Editing an antibody Fv against the KH-like domain of Der

A surface that mixes acidic, basic and hydrophobic side chains asks a binder to cover the nonpolar patches without burying a charge unpaired. The site here, mostly helical with an adjoining loop, lies on the KH-like domain of the GTPase Der from Heliobacterium modesticaldum.

Target: RRISTSVLNELLADIQRVTPAPTDRGRRLKILFVTQTAVKPPTFVFFVNDEDLFHFSYRRHVENRFRETFGFEGVPMRFFIRERE

Starting Fv: VH: DVQLQESGPSLVKPSQTLSLTCSVTGDSVTNGYGSWIRKFPGNRLEYMGYVSSAGDTYYNPSLKSRISITRDTSKNQYYLDLNSVTTEDTATYYCANTTYYYWGQGTLVTVSA VL: DIVLTQSPATLSVTPGNSVSLSCRASQSVGKVLHWYQQKSHESPRLLIKYATSLLSGIPSRFSGSGSGTDFTLSINSVETEDFGMYFCQQLYDDPNTFGGGTKLEIK

Predicted starting complex, target first:
Amino acid sequence: RRISTSVLNELLADIQRVTPAPTDRGRRLKILFVTQTAVKPPTFVFFVNDEDLFHFSYRRHVENRFRETFGFEGVPMRFFIRERE
Amino acid sequence: DVQLQESGPSLVKPSQTLSLTCSVTGDSVTNGYGSWIRKFPGNRLEYMGYVSSAGDTYYNPSLKSRISITRDTSKNQYYLDLNSVTTEDTATYYCANTTYYYWGQGTLVTVSA
Amino acid sequence: DIVLTQSPATLSVTPGNSVSLSCRASQSVGKVLHWYQQKSHESPRLLIKYATSLLSGIPSRFSGSGSGTDFTLSINSVETEDFGMYFCQQLYDDPNTFGGGTKLEIK
Repeated sequence: RRISTSVLNELLADIQRVTPAPTDRGRRLKILFVTQTAVKPPTFVFFVNDEDLFHFSYRRHVENRFRETFGFEGVPMRFFIRERE
Repeated sequence: DVQLQESGPSLVKPSQTLSLTCSVTGDSVTNGYGSWIRKFPGNRLEYMGYVSSAGDTYYNPSLKSRISITRDTSKNQYYLDLNSVTTEDTATYYCANTTYYYWGQGTLVTVSA
Repeated sequence: DIVLTQSPATLSVTPGNSVSLSCRASQSVGKVLHWYQQKSHESPRLLIKYATSLLSGIPSRFSGSGSGTDFTLSINSVETEDFGMYFCQQLYDDPNTFGGGTKLEIK
């Protein structure tokens, strides 16, 4: 199932506004952009300010919000992180 | 305190191009998705398209050959061009930031000979 | 295109009573469904995002439920300011689409 990029980024903005990533040594993760690159399984690429800030617990939070919102319960999903400047 | 305001002609003749401007204050046009939505007489809403934060566009297939959505980051404005209009394009046109849910007040455009 | 069918078309209610508005999708949209209010001569106002999430600043008397194809907007103890049009919007599939609306009016 392909989800439109605009709604992916709308949800991404909502996630970060409602639950900001914790700071790490005075820096905060910013997930700048998300896109879907595959549908079987659903595969998403997140572009971030610093991939070392994308810690496991926050990544799981983002994954859970995506799974719940798009109805991907019981479907394996793949998430990839890339730095973007 | 973000504001979006549509501007442009209120009357356009058939076959002409409808051109609207959305002026944004309090935030950047690069922050989120700039969308155009229209409401026809009879309360039917139609999503027309967007320009993304990165400048990529999406157009509703029903309008694809006639629509162009652009922006000017220095003037902090979005633009809508709709070519070859007919009376069926009479509607109230809204610009919106659909990532953070800011809407303009809308502008009625009547297409009439 | 995904068709959203809203019912009833018009709902008459006395202030203080509670109402539920229905939105049914022609195919599953997960929870990617938003609810808007639009009063006369105003732009649409987002009330509920992702079927159930109340937008900041929206009164708690509004709530949303459902997933897949069957969605409900509930207003507990309707106030005079709540009268107007209500639209659902799905963003699961392109083009995103709106329902035909429910007019909430004073009884």

Numbering runs sequentially along each chain. Every structure and binding outcome here comes from computation rather than experiment.

The starting Fv, as the current lead, receives heavy-chain Y33D + light-chain D94E. Y33 rests against target S6 and N9, while D94 grazes target S4. The computed effect on binding is strongly negative. No reliable pose emerges, so neither edit can be singled out.

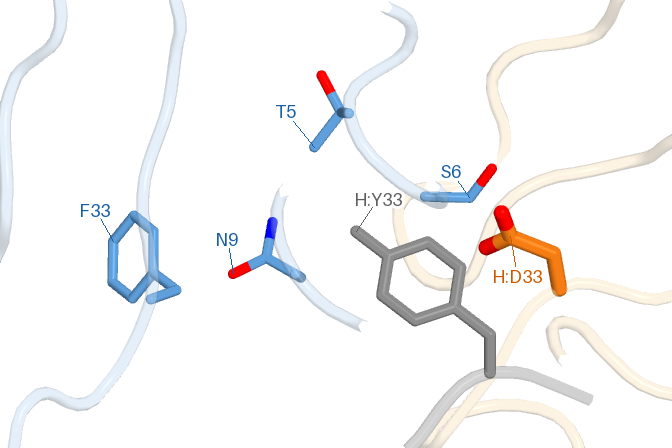
Heavy-chain Y33D near target T5, S6 and N9, with the old side chain gray, the new one orange and target residues blue. The close-ups each come from a single predicted structure, whose polar contacts are dashed; the text goes by what most predictions agree on, which may be fewer bonds.

Light-chain Y50D replaces a CDR-L2 ring that lies against target E10, L11, D14 and T69 and hydrogen-bonds to the L11 backbone. This variant is predicted to bind far more weakly than the current lead. Its placement is uncertain, but it probably suffers from losing the ring and bringing a carboxylate toward two acids.

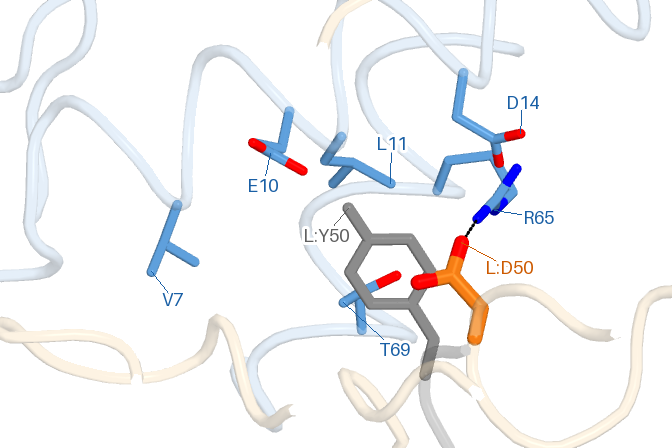
Light-chain Y50D with target E10, L11, D14 and T69.

Heavy-chain Y50W enlarges a CDR-H2 ring that sits against target S6. Interaction is predicted to be favoured, and this becomes the current lead. Tryptophan keeps the packing and adds a hydrogen bond to S6, the likely source of the gain, while heavy-chain Y33 now reaches target T5.

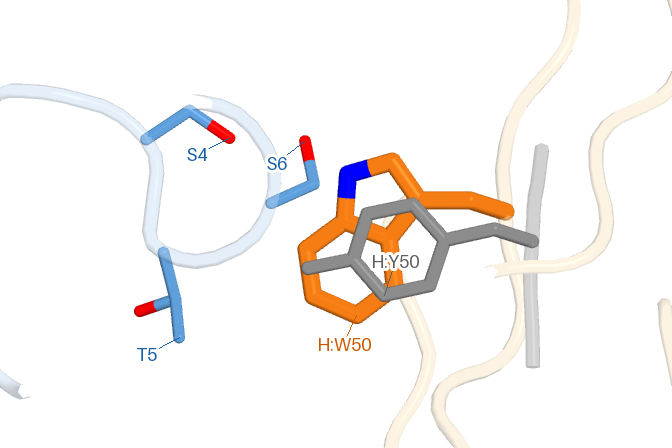
Heavy-chain Y50W with target S4, T5 and S6.

Light-chain K31R + Y92F alters a lysine that pairs with target E68 and contacts T69, and a tyrosine covering target R1, I3 and F70. The computed binding call is no change, so the current lead stays. R31 trades the salt bridge for packing and keeps the backbone hydrogen bond to T69. F92 covers the same patch, suggesting the hydroxyl adds little.

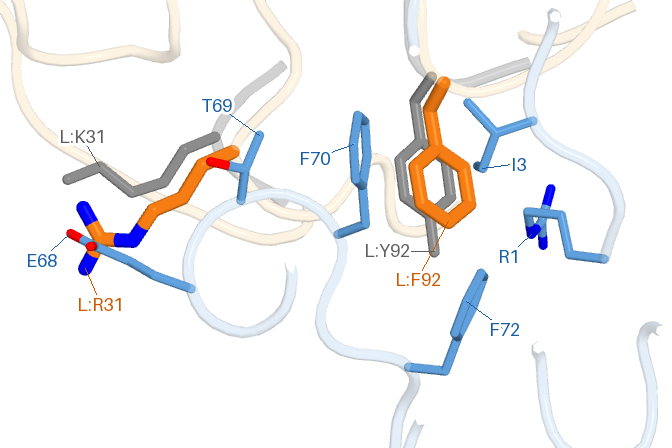
Light-chain K31R + Y92F with target R1, I3, E68, T69 and F70.

Heavy-chain W50T + T99K changes the tryptophan bonded to target S6 and a CDR-H3 threonine skimming target N9, E10 and A13. Against the current lead, the computed outcome is strongly negative. With no dependable pose, loss of the ring is a plausible cause, inseparable from the added lysine.

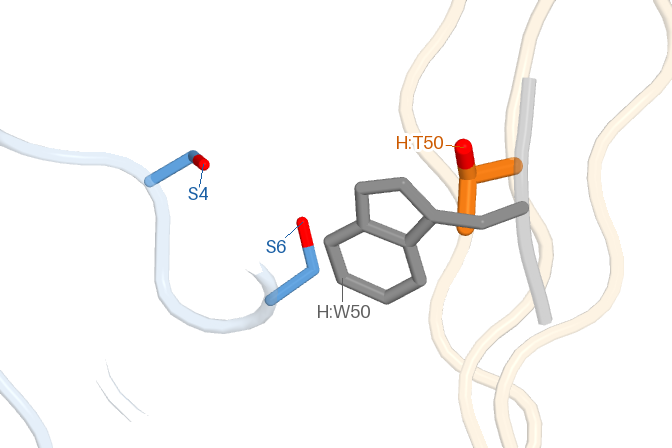
Heavy-chain W50T with target S4 and S6.

Light-chain L55M + N96R edits CDR-L2 and CDR-L3 residues that lack stable target contacts. The variant is a stronger predicted binder, and both edits carry forward. M55 remains unengaged, but R96 hydrogen-bonds to target S6 and forms a salt bridge with E10, making it the likelier contributor. Heavy-chain T98 and T99 also engage E10, while heavy-chain Y101 loses its hydrogen bond there and Y33 gives up its T5 contact and N9 hydrogen bond.

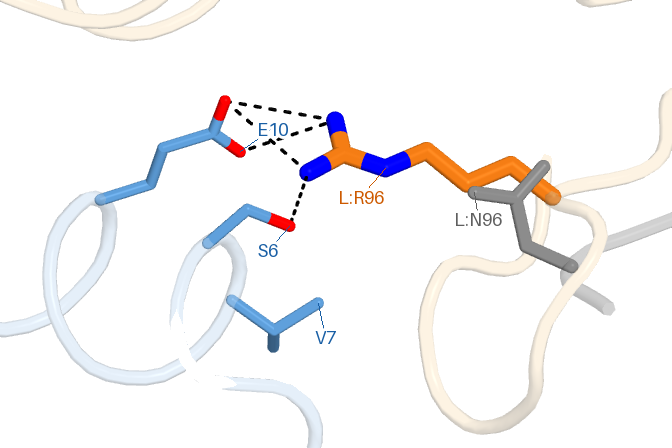
Light-chain N96R with target S6, V7 and E10.

Heavy-chain Y100S + light-chain Y92M removes two rings, the first against target A13 and R17, the second over target R1, I3 and F70. Modelled interaction is favoured, and the pair joins the current lead. S100 only brushes R17, M92 covers the same patch as before, and light-chain S28 gains a backbone hydrogen bond to R1. Flexible methionine may fit more easily, though the edits are not separated.

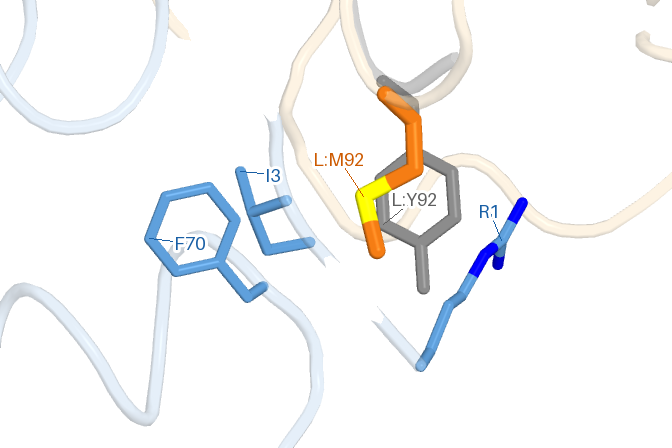
Light-chain Y92M with target R1, I3 and F70.

Heavy-chain Y33P replaces the CDR-H1 ring lying on target S6 and N9. The predicted binding call is a loss. Proline makes no lasting contact, presumably because it lacks the reach, and it may also reshape the loop.

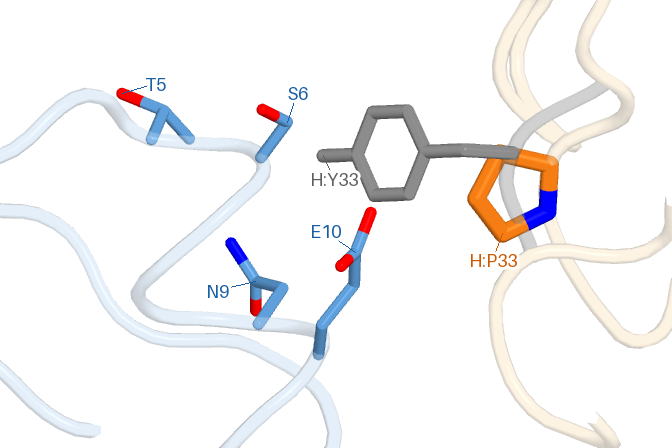
Heavy-chain Y33P with target T5, S6, N9 and E10.

Heavy-chain Y101F + light-chain D93N changes a tyrosine now at the fringe of target D14 and R17, and an aspartate paired with target R1. The computed outcome is flat, and neither edit is kept. F101 stays peripheral and N93 loses the salt bridge, which therefore appears dispensable.

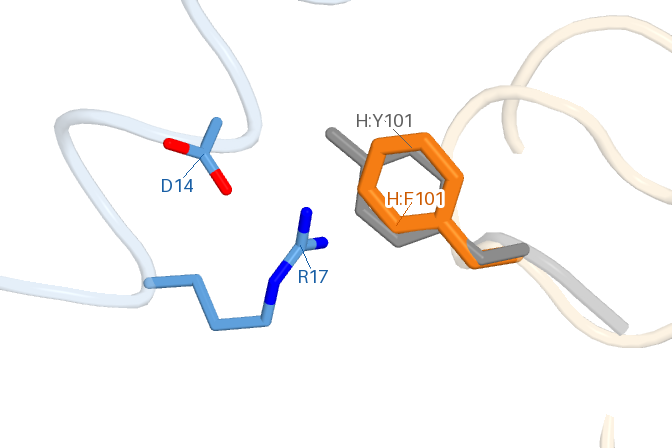
Heavy-chain Y101F with target D14 and R17.

Heavy-chain S53D + light-chain M92Y alters a serine with no stable contact and the methionine on target R1, I3 and F70. The variant is a much weaker predicted binder than the current lead. D53 stays unengaged. Y92 covers the patch and makes a backbone hydrogen bond to R1, but light-chain S28 loses its own, and heavy-chain packing on target N9 and E10 thins. The ring may shift the whole Fv, though the added charge could also matter.

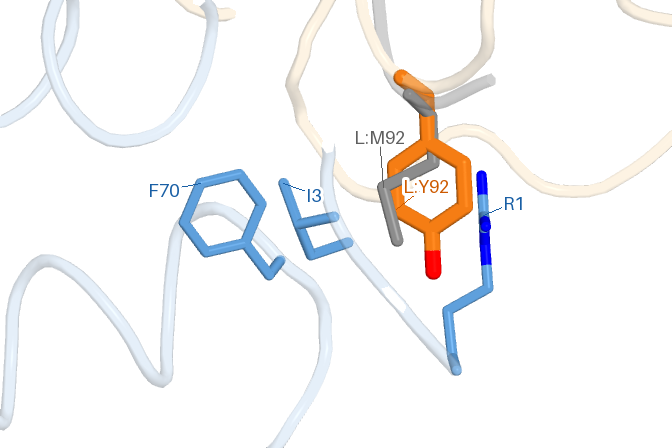
Light-chain M92Y with target R1, I3 and F70.

Light-chain K49R edits a framework lysine that pairs with target D14 close to the like-charged R17. Interaction is expected to be unaffected, and lysine stays. Arginine keeps the salt bridge, so either cation seems to serve.

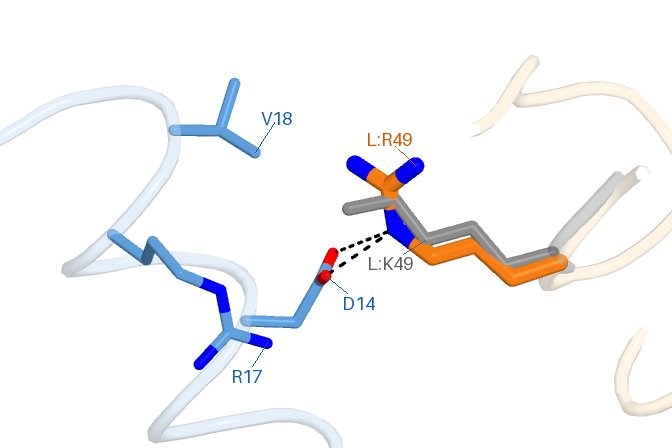
Light-chain K49R with target D14, R17 and V18.

Light-chain M92T shortens the side chain spanning target R1, I3 and F70. The computed binding call is a loss. Threonine hydrogen-bonds to R1 but gives up the packing, apparently a poor trade on this largely nonpolar patch.

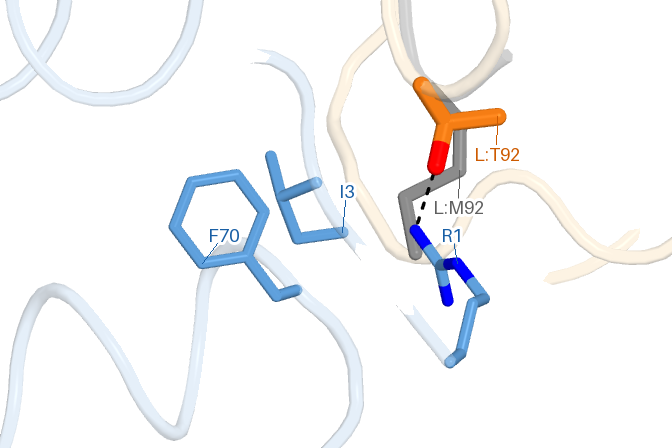
Light-chain M92T with target R1, I3 and F70.

Light-chain D94G removes a CDR-L3 side chain that just reaches target S4. The computed outcome is negative for binding. Glycine holds no contact, and light-chain D93 loses its salt bridge to target R1. Since that bridge seemed dispensable earlier, extra loop flexibility may be the better explanation.

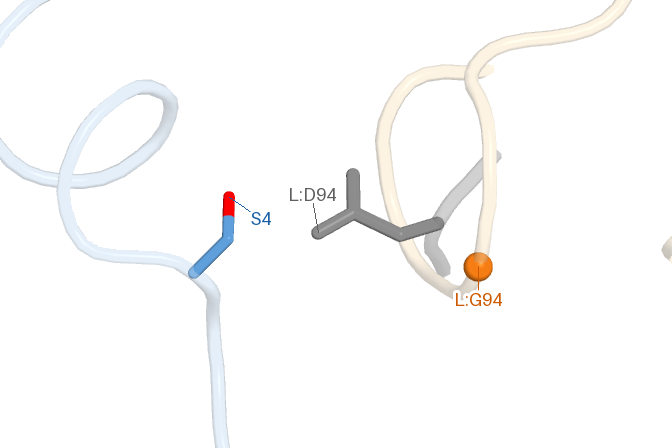
Light-chain D94G with target S4.

Light-chain M92E puts an acid where methionine covers target R1, I3 and F70. The variant is predicted to bind more weakly than the current lead. E92 forms a salt bridge with R1, but the packing goes, as do the links from light-chain S28 and D93 to R1. Again, a polar contact seems not to repay lost hydrophobic cover.

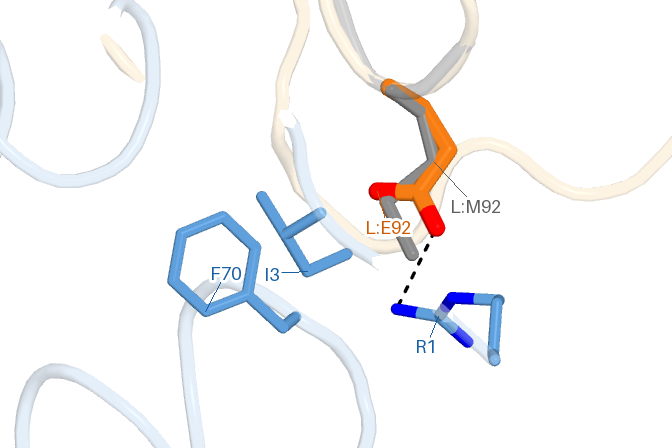
Light-chain M92E with target R1, I3 and F70.

Heavy-chain S100K + light-chain D94Y enlarges residues that graze target R17 and S4, respectively. Modelled interaction is strongly disfavoured. K100 remains marginal, while Y94 lies against S4 and hydrogen-bonds to target S6. Heavy-chain W50 loses its S6 bond, and heavy-chain packing on target N9 and E10 recedes. The tyrosine may displace better contacts, and the lysine may be repelled by R17.

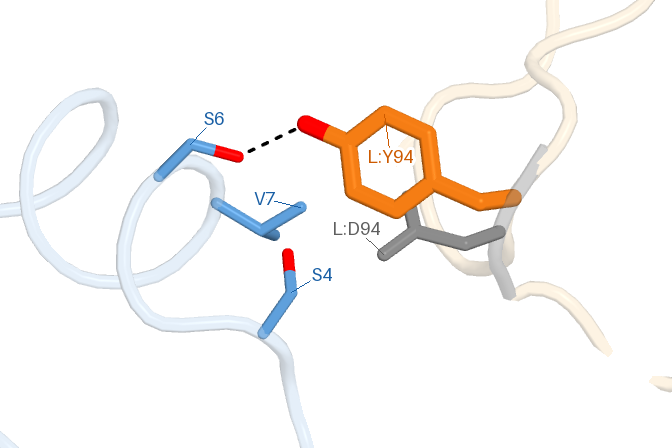
Light-chain D94Y with target S4, S6 and V7.

Light-chain D94A trims the same aspartate beside target S4. The predicted binding call is no change, and aspartate is retained. Alanine makes no regular contact either, which suggests that the carboxylate is unnecessary and that glycine's cost arises in the backbone.

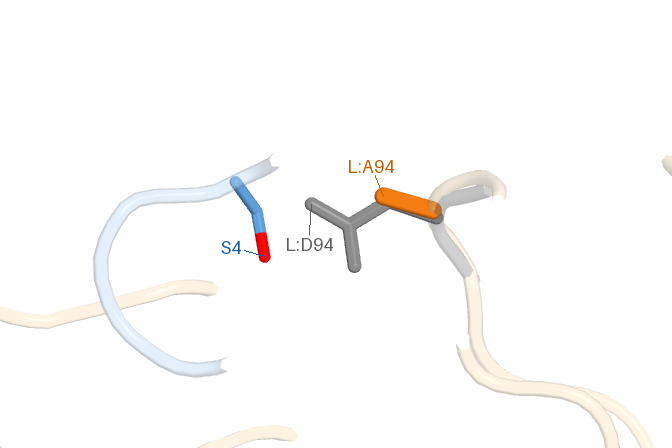
Light-chain D94A with target S4.

Heavy-chain T99S + light-chain M92Y changes a threonine that touches target E10 and makes a backbone hydrogen bond to R17, plus the methionine over target R1, I3 and F70. The computed outcome is strongly negative. S99 keeps only the R17 bond. Y92 covers its patch and bonds to R1, but light-chain S28 and Y50 lose their hydrogen bonds and heavy-chain Y33 leaves target N9. Two large predicted losses share M92Y, which implicates it without isolating it.

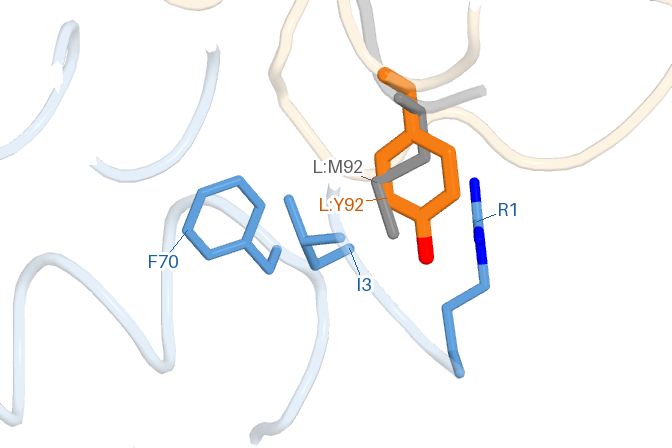
Light-chain M92Y with target R1, I3 and F70.

Light-chain R96E reverses the charge of the residue bonded to target S6 and E10. The variant is a far weaker predicted binder than the current lead. E96 only skims target S6 and V7, and E10 exchanges heavy-chain T98 and T99 for heavy-chain Y101 and light-chain H34. Replacing a salt bridge with repulsion is the likely cause.

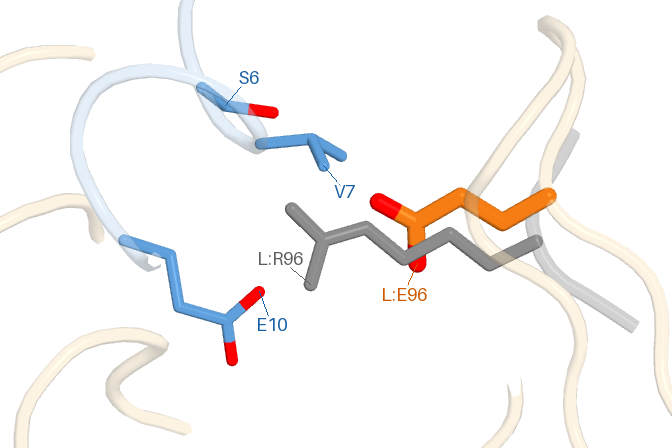
Light-chain R96E with target S6, V7 and E10.

The best design overall carries heavy-chain Y50W + Y100S and light-chain L55M + Y92M + N96R. It is predicted to bind far better than the starting Fv, with a confidently modelled interface.

Final Fv: VH: DVQLQESGPSLVKPSQTLSLTCSVTGDSVTNGYGSWIRKFPGNRLEYMGWVSSAGDTYYNPSLKSRISITRDTSKNQYYLDLNSVTTEDTATYYCANTTSYYWGQGTLVTVSA VL: DIVLTQSPATLSVTPGNSVSLSCRASQSVGKVLHWYQQKSHESPRLLIKYATSLMSGIPSRFSGSGSGTDFTLSINSVETEDFGMYFCQQLMDDPRTFGGGTKLEIK

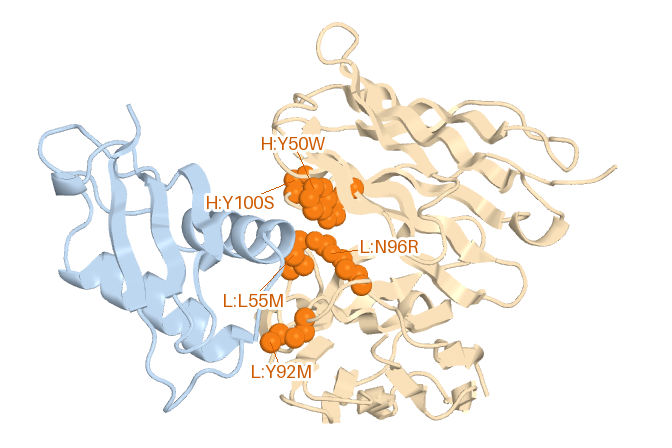
The final complex, with the target pale blue, the binder pale orange and side chains that differ from the start as orange spheres.

The predictions favour cations facing this target's acids: arginine at light-chain 96 for E10, and lysine or arginine at light-chain 49 for D14 and at light-chain 31 near E68. They favour aromatic rings along the helix, with heavy-chain Y33 and W50 around target S6 and light-chain Y50 against target L11, D14 and T69. Over target R1, I3 and F70, they prefer flexible, nonpolar methionine at light-chain 92.

They argue against acids at light-chain 50 or 96, against removing those three rings, and against threonine, glutamate or probably a return to tyrosine at light-chain 92. Light-chain 94 accepts aspartate or alanine, but glycine and possibly bulky residues cost predicted binding. A new hydrogen bond or salt bridge appears most useful here when the hydrophobic packing around it survives.